# Designing a nanobody against a BRCT domain

The target is a BRCT domain-containing protein from a Dehalococcoidia bacterium.

Target sequence: MAEKVETEKLPLAGKEFVITGRLESLSRQEAEEKIKALGGTAKDNVTKKTTYLVRGADPGGTKLVKAQELGTPQIDEKELLRILEGKS

Starting nanobody, numbered sequentially along the chain: QVQLQESGGGLVQAGGSLRLSCAASGSISSILYDGWYRQAPGKQRELLASIYSRGVTRYADSVKDRFTISRDNAKNTVYLQINSLKPEDTAVYYCNSDIRTPSRGLVSYWGQGTQVTVSS

Folding the sequences together gives this model.
């Protein structure tokens, strides 16, 4: 019988990301996979529930406009990677 | 199953250098991320350096001029060269890797750690 003594919440539980544009360090699919493994979600469209819009290279204008309209925080790839790496 | 094994730690005088290794073994489809972390007694674990699947590296500001991460993909081994060591670098050093396996998809693995002790 295995005992689970760790009660840690997953680090990105409740966080929702939208990625626009290309990432340099890893593919969008890889980034989304990592977000999900940390308990977060990745979506295609910006809504009021979106925690961050992640801007890669050559980002799509529609997502940028929606993020501006809704006041969604925008982060670049460097800050995304910092978030993904901050789990220990 | 996948296992990570760190090696290369030990006792070294201030100003010295060590090369840490982390070898991944088992059924590995791909590695998305390798990171080196450390934890001193009573402190939180901190990220020192990372390397991503496409070879992009990142470093904590506190170590960026002294530490170098690299990877040998043929050996599934990541290295951390740690130079100009200071007593403040004394800690247990851990590797962390995000590894895709055929049966489980992407899972994050931690090694058991290797002690680095820097004497003044």
């Amino acid at each position: 019988m295995a005992e689970k003594v760790e009660t840690e919440k997953l680090p990105l539980a409740g966080k929702e990301f939208v990625i626009t544009g290309r990432l340099e360090s890893l593919s969008r699919q890889e980034a989304e996979e990592k977000i999900k493994a940390l308990g977060g979600t990745a979506k295609d469209n910006v809504t009021k529930k979106t925690t961050y819009l992640v801007r890669g290279a050559d980002p799509g204008g529609t997502k940028l406009v929606k993020a501006q309209e809704l006041g969604t925080p925008q982060i670049d790839e460097k800050e995304l990677l910092r978030i993904l790496e901050g789990k220990s | 199953q996948v296992q990570l094994q760190e090696s290369g730690g030990g006792l070294v005088q201030a100003g010295g250098s060590l090369r840490l290794s982390c070898a991944a073994s088992g059924s590995i489809s791909s590695i998305l991320y390798d990171g080196w972390y450390r934890q001193a007694p009573g402190k939180q674990r901190e990220l020192l350096a990372s390397i991503y699947s496409r070879g992009v590296t990142r470093y904590a500001d506190s170590v960026k001029d002294r530490f170098t991460i690299s990877r040998d993909n043929a050996k599934n081994t990541v290295y951390l060269q740690i130079n100009s060591l200071k007593p403040e670098d004394t800690a247990v050093y851990y590797c962390n890797s995000d590894i895709r396996t055929p049966s489980r998809g992407l899972v994050s693995y931690w090694g058991q750690g290797t002690q680095v002790t820097v004497s003044s």

All structures and binding effects here are computed predictions, and experiments might show otherwise.

## The CDR3 loop

The first design puts glycine in place of the binder's Ser108, which has no steady target contact. With this substitution, the predicted complex is tighter, and the variant becomes the working design. Glycine makes no steady contact either, and the binder's Arg54 loses a hydrogen bond to the backbone of target Leu23, so the contacts do not explain the gain.

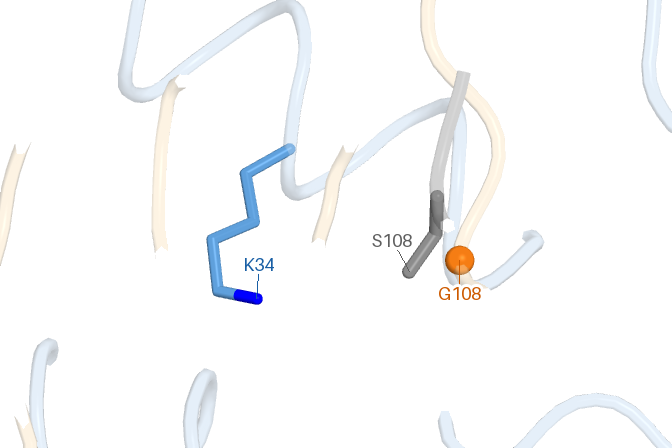
Glycine in place of Ser108 near target Lys34, with the old side chain gray, the new one orange and the target blue. Throughout, dashed lines are the polar contacts of just the one model drawn; the text follows the consensus of the predictions, so the two can differ.

## CDR2 and its neighboring loops

Leucine goes in place of Tyr52, a CDR2 residue that packs against target Leu26 and Leu81 and hydrogen-bonds to Glu85. Predicted binding strength shrinks sharply, and no reliable pose emerges. Leucine keeps the hydrophobic character but lacks both the broad ring and the hydrogen-bond donor, either of which may matter.

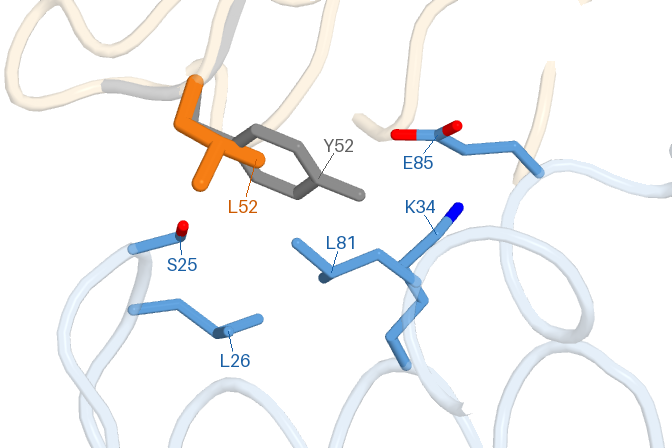
Leucine in place of Tyr52, with target Leu26, Leu81 and Glu85.

Next come asparagine in place of Arg58 and threonine in place of Leu106. In CDR2, Arg58 lies against target Leu81 and forms a salt bridge with Glu85; in CDR3, Leu106 rests on target Glu33 and Lys34. Of the two designs, the working design is by far the better predicted binder. The variant cannot be placed with confidence, and either shortened side chain could be responsible.

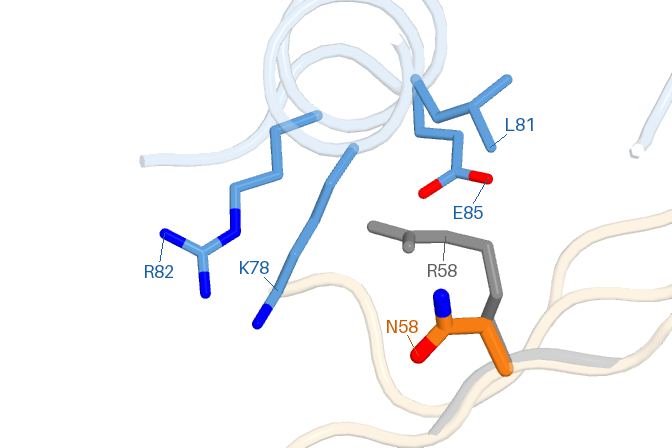
Asparagine in place of Arg58, with target Leu81, Arg82 and Glu85.

Histidine in place of Leu32, a CDR1 residue touching target Glu30, is paired with lysine in place of Arg104, a CDR3 residue without steady contacts. When both are introduced, the modelled complex is much weaker and its arrangement uncertain. Putting a polar ring at a packing position is the likelier cause, but the substitutions are not tested separately.

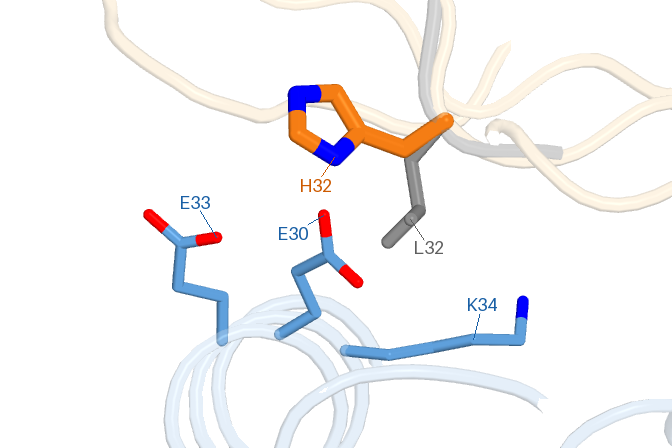
Histidine in place of Leu32, with target Glu30, Glu33 and Lys34.

Another design has threonine in place of Ser53, which grazes target Glu30 from CDR2, and serine in place of Arg58, the salt-bridge partner of target Glu85. Expected binding strength falls steeply, with no dependable pose. Serine cannot replace arginine's charge or reach, though the branched threonine may also contribute.

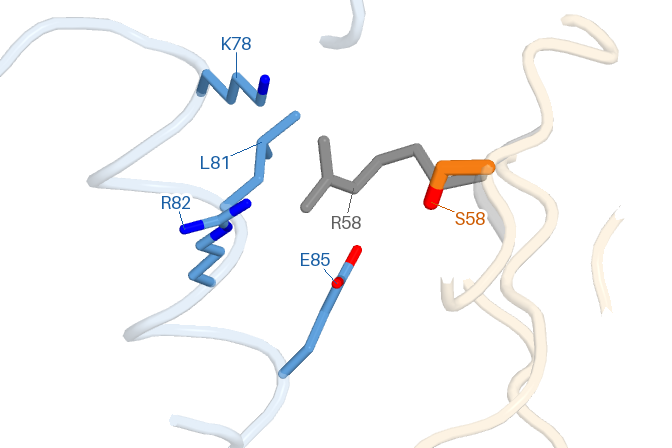
Serine in place of Arg58, with target Leu81, Arg82 and Glu85.

Within CDR2, phenylalanine goes in place of Arg54 and leucine in place of Val56. Arg54 hydrogen-bonds to the backbone of target Glu24 and lies along Leu26 and Ser27, while Val56 touches target Ser25. The working design is predicted to bind far better than this variant, which has no trustworthy pose. Phenylalanine's side chain cannot donate a hydrogen bond to the target loop, and the larger leucine may crowd it.

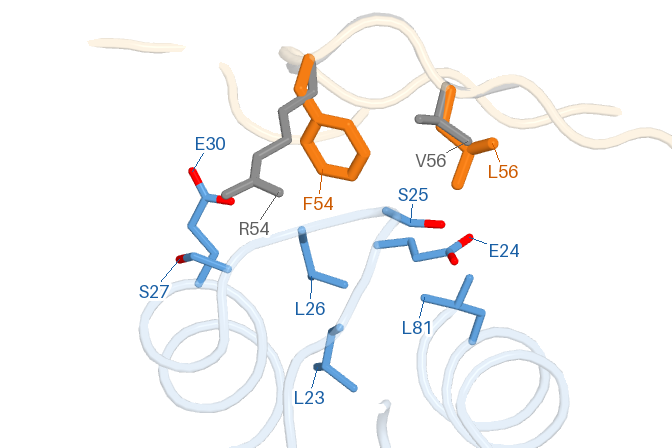
Phenylalanine in place of Arg54 and leucine in place of Val56, with the target's Leu23 to Ser27.

Now consider tryptophan in place of Tyr52, the residue touching target Leu26, Leu81 and Glu85. When it is introduced, the computed complex is tighter, and this becomes the working design. Tryptophan keeps the hydrogen bond to Glu85 and packs against target Ser25, Leu26, Leu81, Leu84 and Glu85. The larger ring probably covers this leucine patch more fully. Nearby, the binder's Leu32 reaches target Leu26, Ser53 hydrogen-bonds to target Glu30, and Arg54 switches its backbone partner from target Glu24 to Leu23.

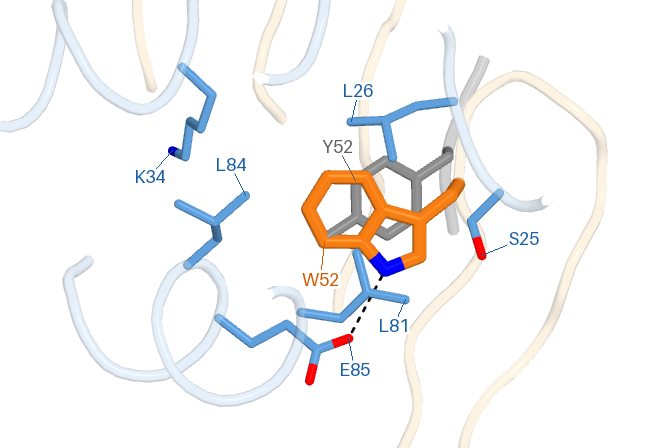
Tryptophan in place of Tyr52, with target Leu26, Leu81, Leu84 and Glu85.

Serine is tried in place of Leu32, which now rests on target Leu26 and Glu30. For this variant, predicted binding strength declines. Serine only brushes Glu30 and the pose shifts, suggesting that leucine's nonpolar bulk helps seat the binder.

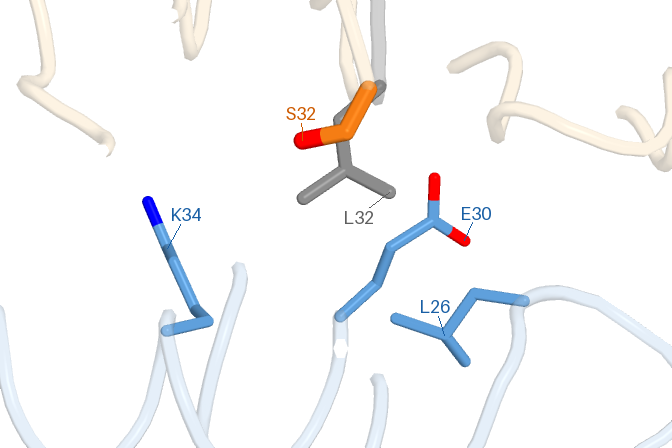
Serine in place of Leu32, with target Leu26 and Glu30.

Lysine in place of Arg54 comes with proline in place of Arg100. Arg54 lies along target Ser25 to Ser27 and hydrogen-bonds to that loop's backbone; Arg100, in CDR3, forms a salt bridge with target Glu33. Of the two designs, the variant is the better predicted binder, and both substitutions enter the working design.

Lys54 retains hydrogen bonds to the backbone of target Leu23 and Ser25, loses one to Leu26, and packs along Glu24 to Leu26. Proline has no steady contact, so the Glu33 salt bridge appears dispensable. The binder's Leu106 gains contact with target Ala37, while Arg58 sits near the like-charged target Arg82. Lysine may fit better or proline may stiffen CDR3, but neither can be credited alone.

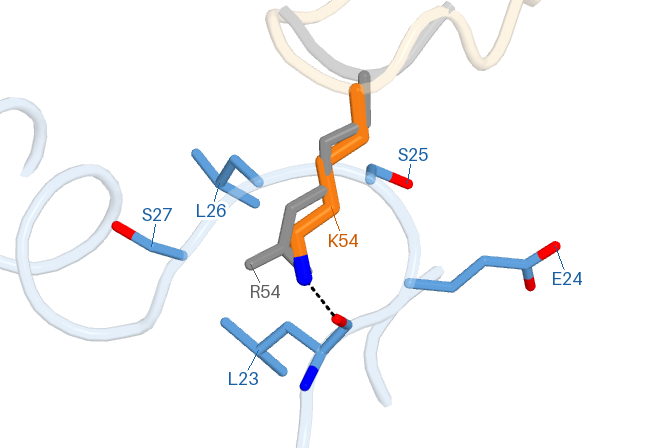
Lysine in place of Arg54, with the target's Leu23 to Ser27.

## The target's leucine patch and Glu30–Ala37 helix

Tyrosine returns in place of Trp52, which spans target Ser25, Leu26, Leu81, Leu84 and Glu85. With this substitution, the modelled complex is much weaker. The hydrogen bond to Glu85 survives, but contact with Leu84 disappears, and the binder's Tyr33 no longer packs against target Glu85. This suggests that tryptophan's advantage lies in its broader packing.

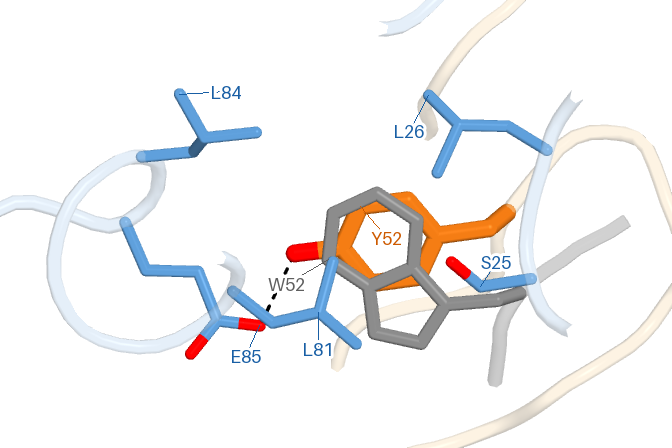
Tyrosine in place of Trp52, with target Leu26, Leu81, Leu84 and Glu85.

Phenylalanine goes in place of Leu106, which lies against target Glu33, Lys34 and Ala37. The expected strength of binding shrinks. The ring touches the same residues, and the binder's Leu32 gains contact with target Lys34, so the contacts offer no clear explanation.

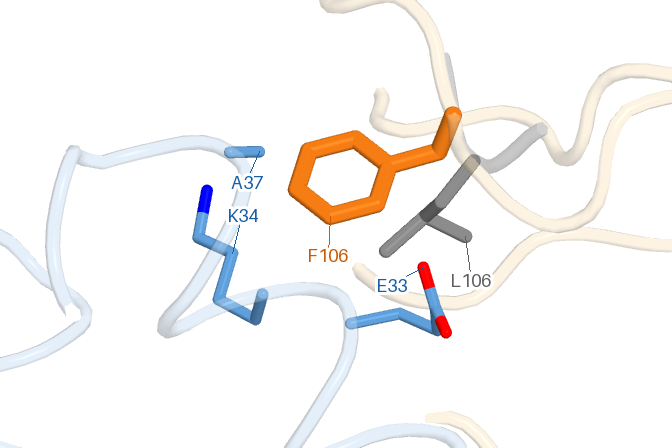
Phenylalanine in place of Leu106, with target Glu33, Lys34 and Ala37.

Phenylalanine is also tried in place of Leu32, which at this stage touches target Glu30. The working design is much the better predicted binder of the two. The ring reaches target Glu33 as well as Glu30, but may be too bulky beside these charged side chains. More contact need not mean a better fit.

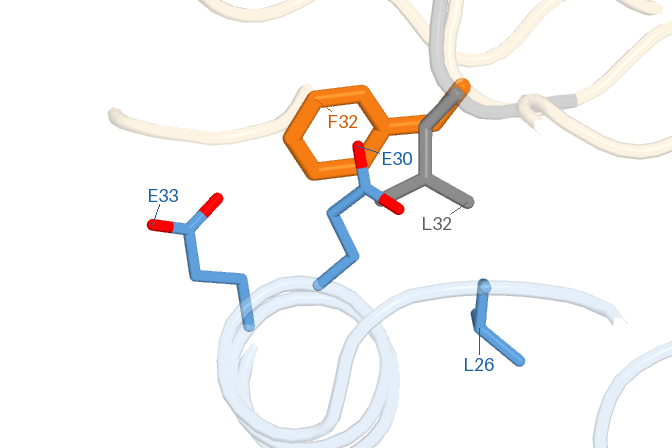
Phenylalanine in place of Leu32, with target Leu26, Glu30 and Glu33.

## CDR2 at the target's Leu23 loop and Glu85

Leucine goes in place of Lys54, which packs along target Glu24 to Leu26 and hydrogen-bonds to the backbone of Leu23 and Ser25. When it is introduced, the predicted complex is far weaker. The binder adopts a different pose, with Leu54 against target Pro11, Leu84, Glu85 and Gly86. A long, positive hydrogen-bond donor here probably helps fix the binder's orientation.

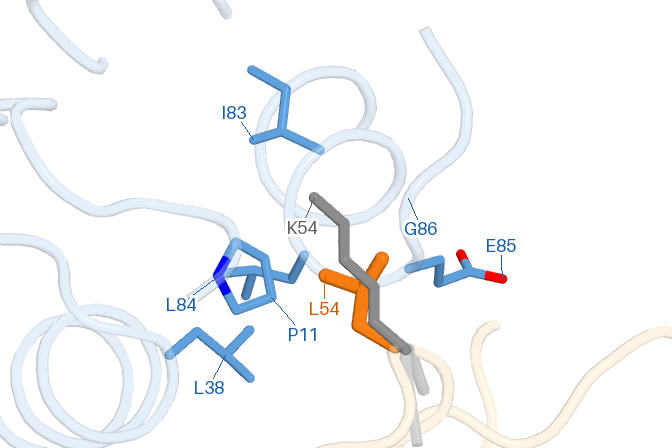
Leucine in place of Lys54, with target Pro11, Leu84, Glu85 and Gly86.

Glycine is tried in place of Arg58, which packs against target Leu81 and Glu85, forms a salt bridge with the latter and lies near Arg82. Computed binding strength drops sharply, and the pose is unresolved. This single substitution suggests that arginine's salt bridge and packing outweigh any repulsion from Arg82.

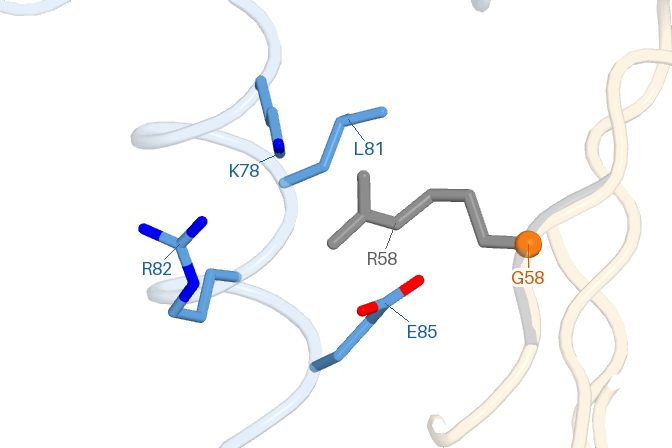
Glycine in place of Arg58, with target Leu81, Arg82 and Glu85.

Glycine also goes in place of Ser50, which hydrogen-bonds to target Glu85. Of the two designs, the working design is predicted to bind far better. The variant finds no convincing pose, perhaps because Glu85 loses a hydroxyl partner or because glycine loosens CDR2.

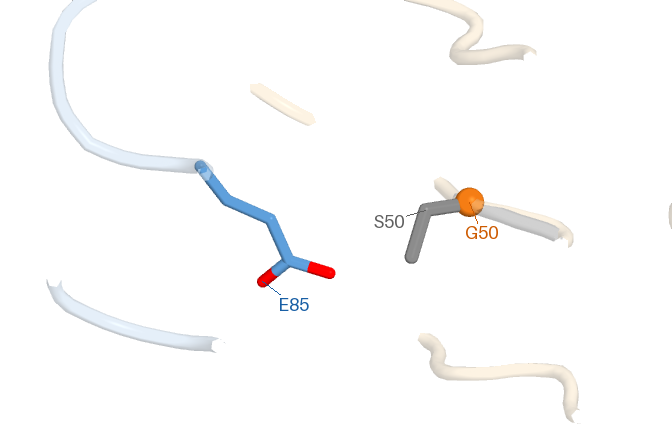
Glycine in place of Ser50, with target Glu85.

Tyrosine in place of Arg58, which contacts target Leu81 and Glu85, is combined with glutamine in place of Asn96, a CDR3 residue with no steady target contact. With both introduced, the modelled complex is much weaker and has no reliable geometry. Tyrosine offers bulk without charge, so the result fits a need for the salt bridge, although glutamine's effect is unknown.

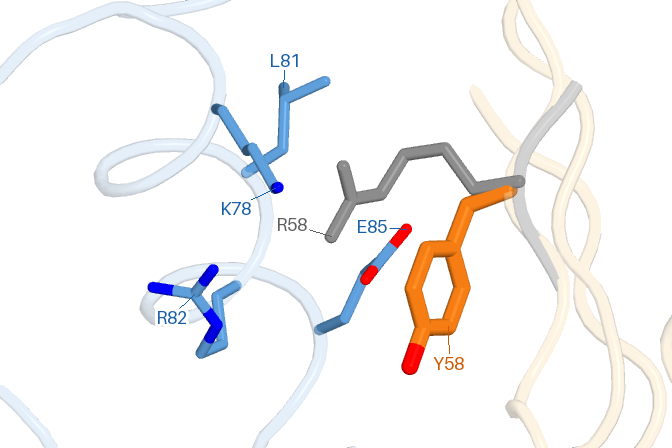
Tyrosine in place of Arg58, with target Leu81, Arg82 and Glu85.

## What the target wants from a binder

The best design carries Trp52, Lys54, Pro100 and Gly108. It is predicted to bind far better than the starting nanobody, with a confidently modelled interface.

Its sequence is: QVQLQESGGGLVQAGGSLRLSCAASGSISSILYDGWYRQAPGKQRELLASIWSKGVTRYADSVKDRFTISRDNAKNTVYLQINSLKPEDTAVYYCNSDIPTPSRGLVGYWGQGTQVTVSS

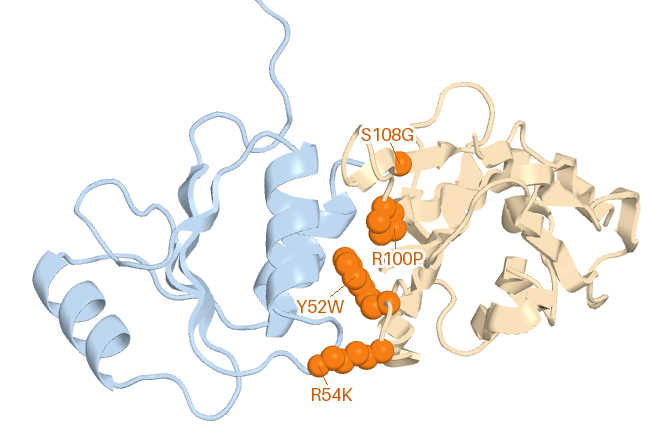
The final complex, with the target pale blue, the binder pale orange and the side chains that differ from the start as orange spheres.

The predictions favor a binder whose CDR2 surrounds target Glu85 with a hydroxyl from Ser50, a ring NH from Trp52 and a positive charge from Arg58. Position 52 does best with a large aromatic that also covers target Leu26, Leu81 and Leu84. Position 54 suits a long, basic side chain that can hydrogen-bond to the backbone of the target's Leu23 loop.

Against the target's Glu30–Ala37 helix, leucine is preferred at binder positions 32 and 106. The binder's Asp98 forms a salt bridge with target Lys34, though its importance is untested, and positions 100 and 108 need no direct contact.

The predictions argue against removing partners of target Glu85, shrinking the binder's residue 52, making residue 54 hydrophobic, putting serine at 32, or placing phenylalanine at 32 or 106.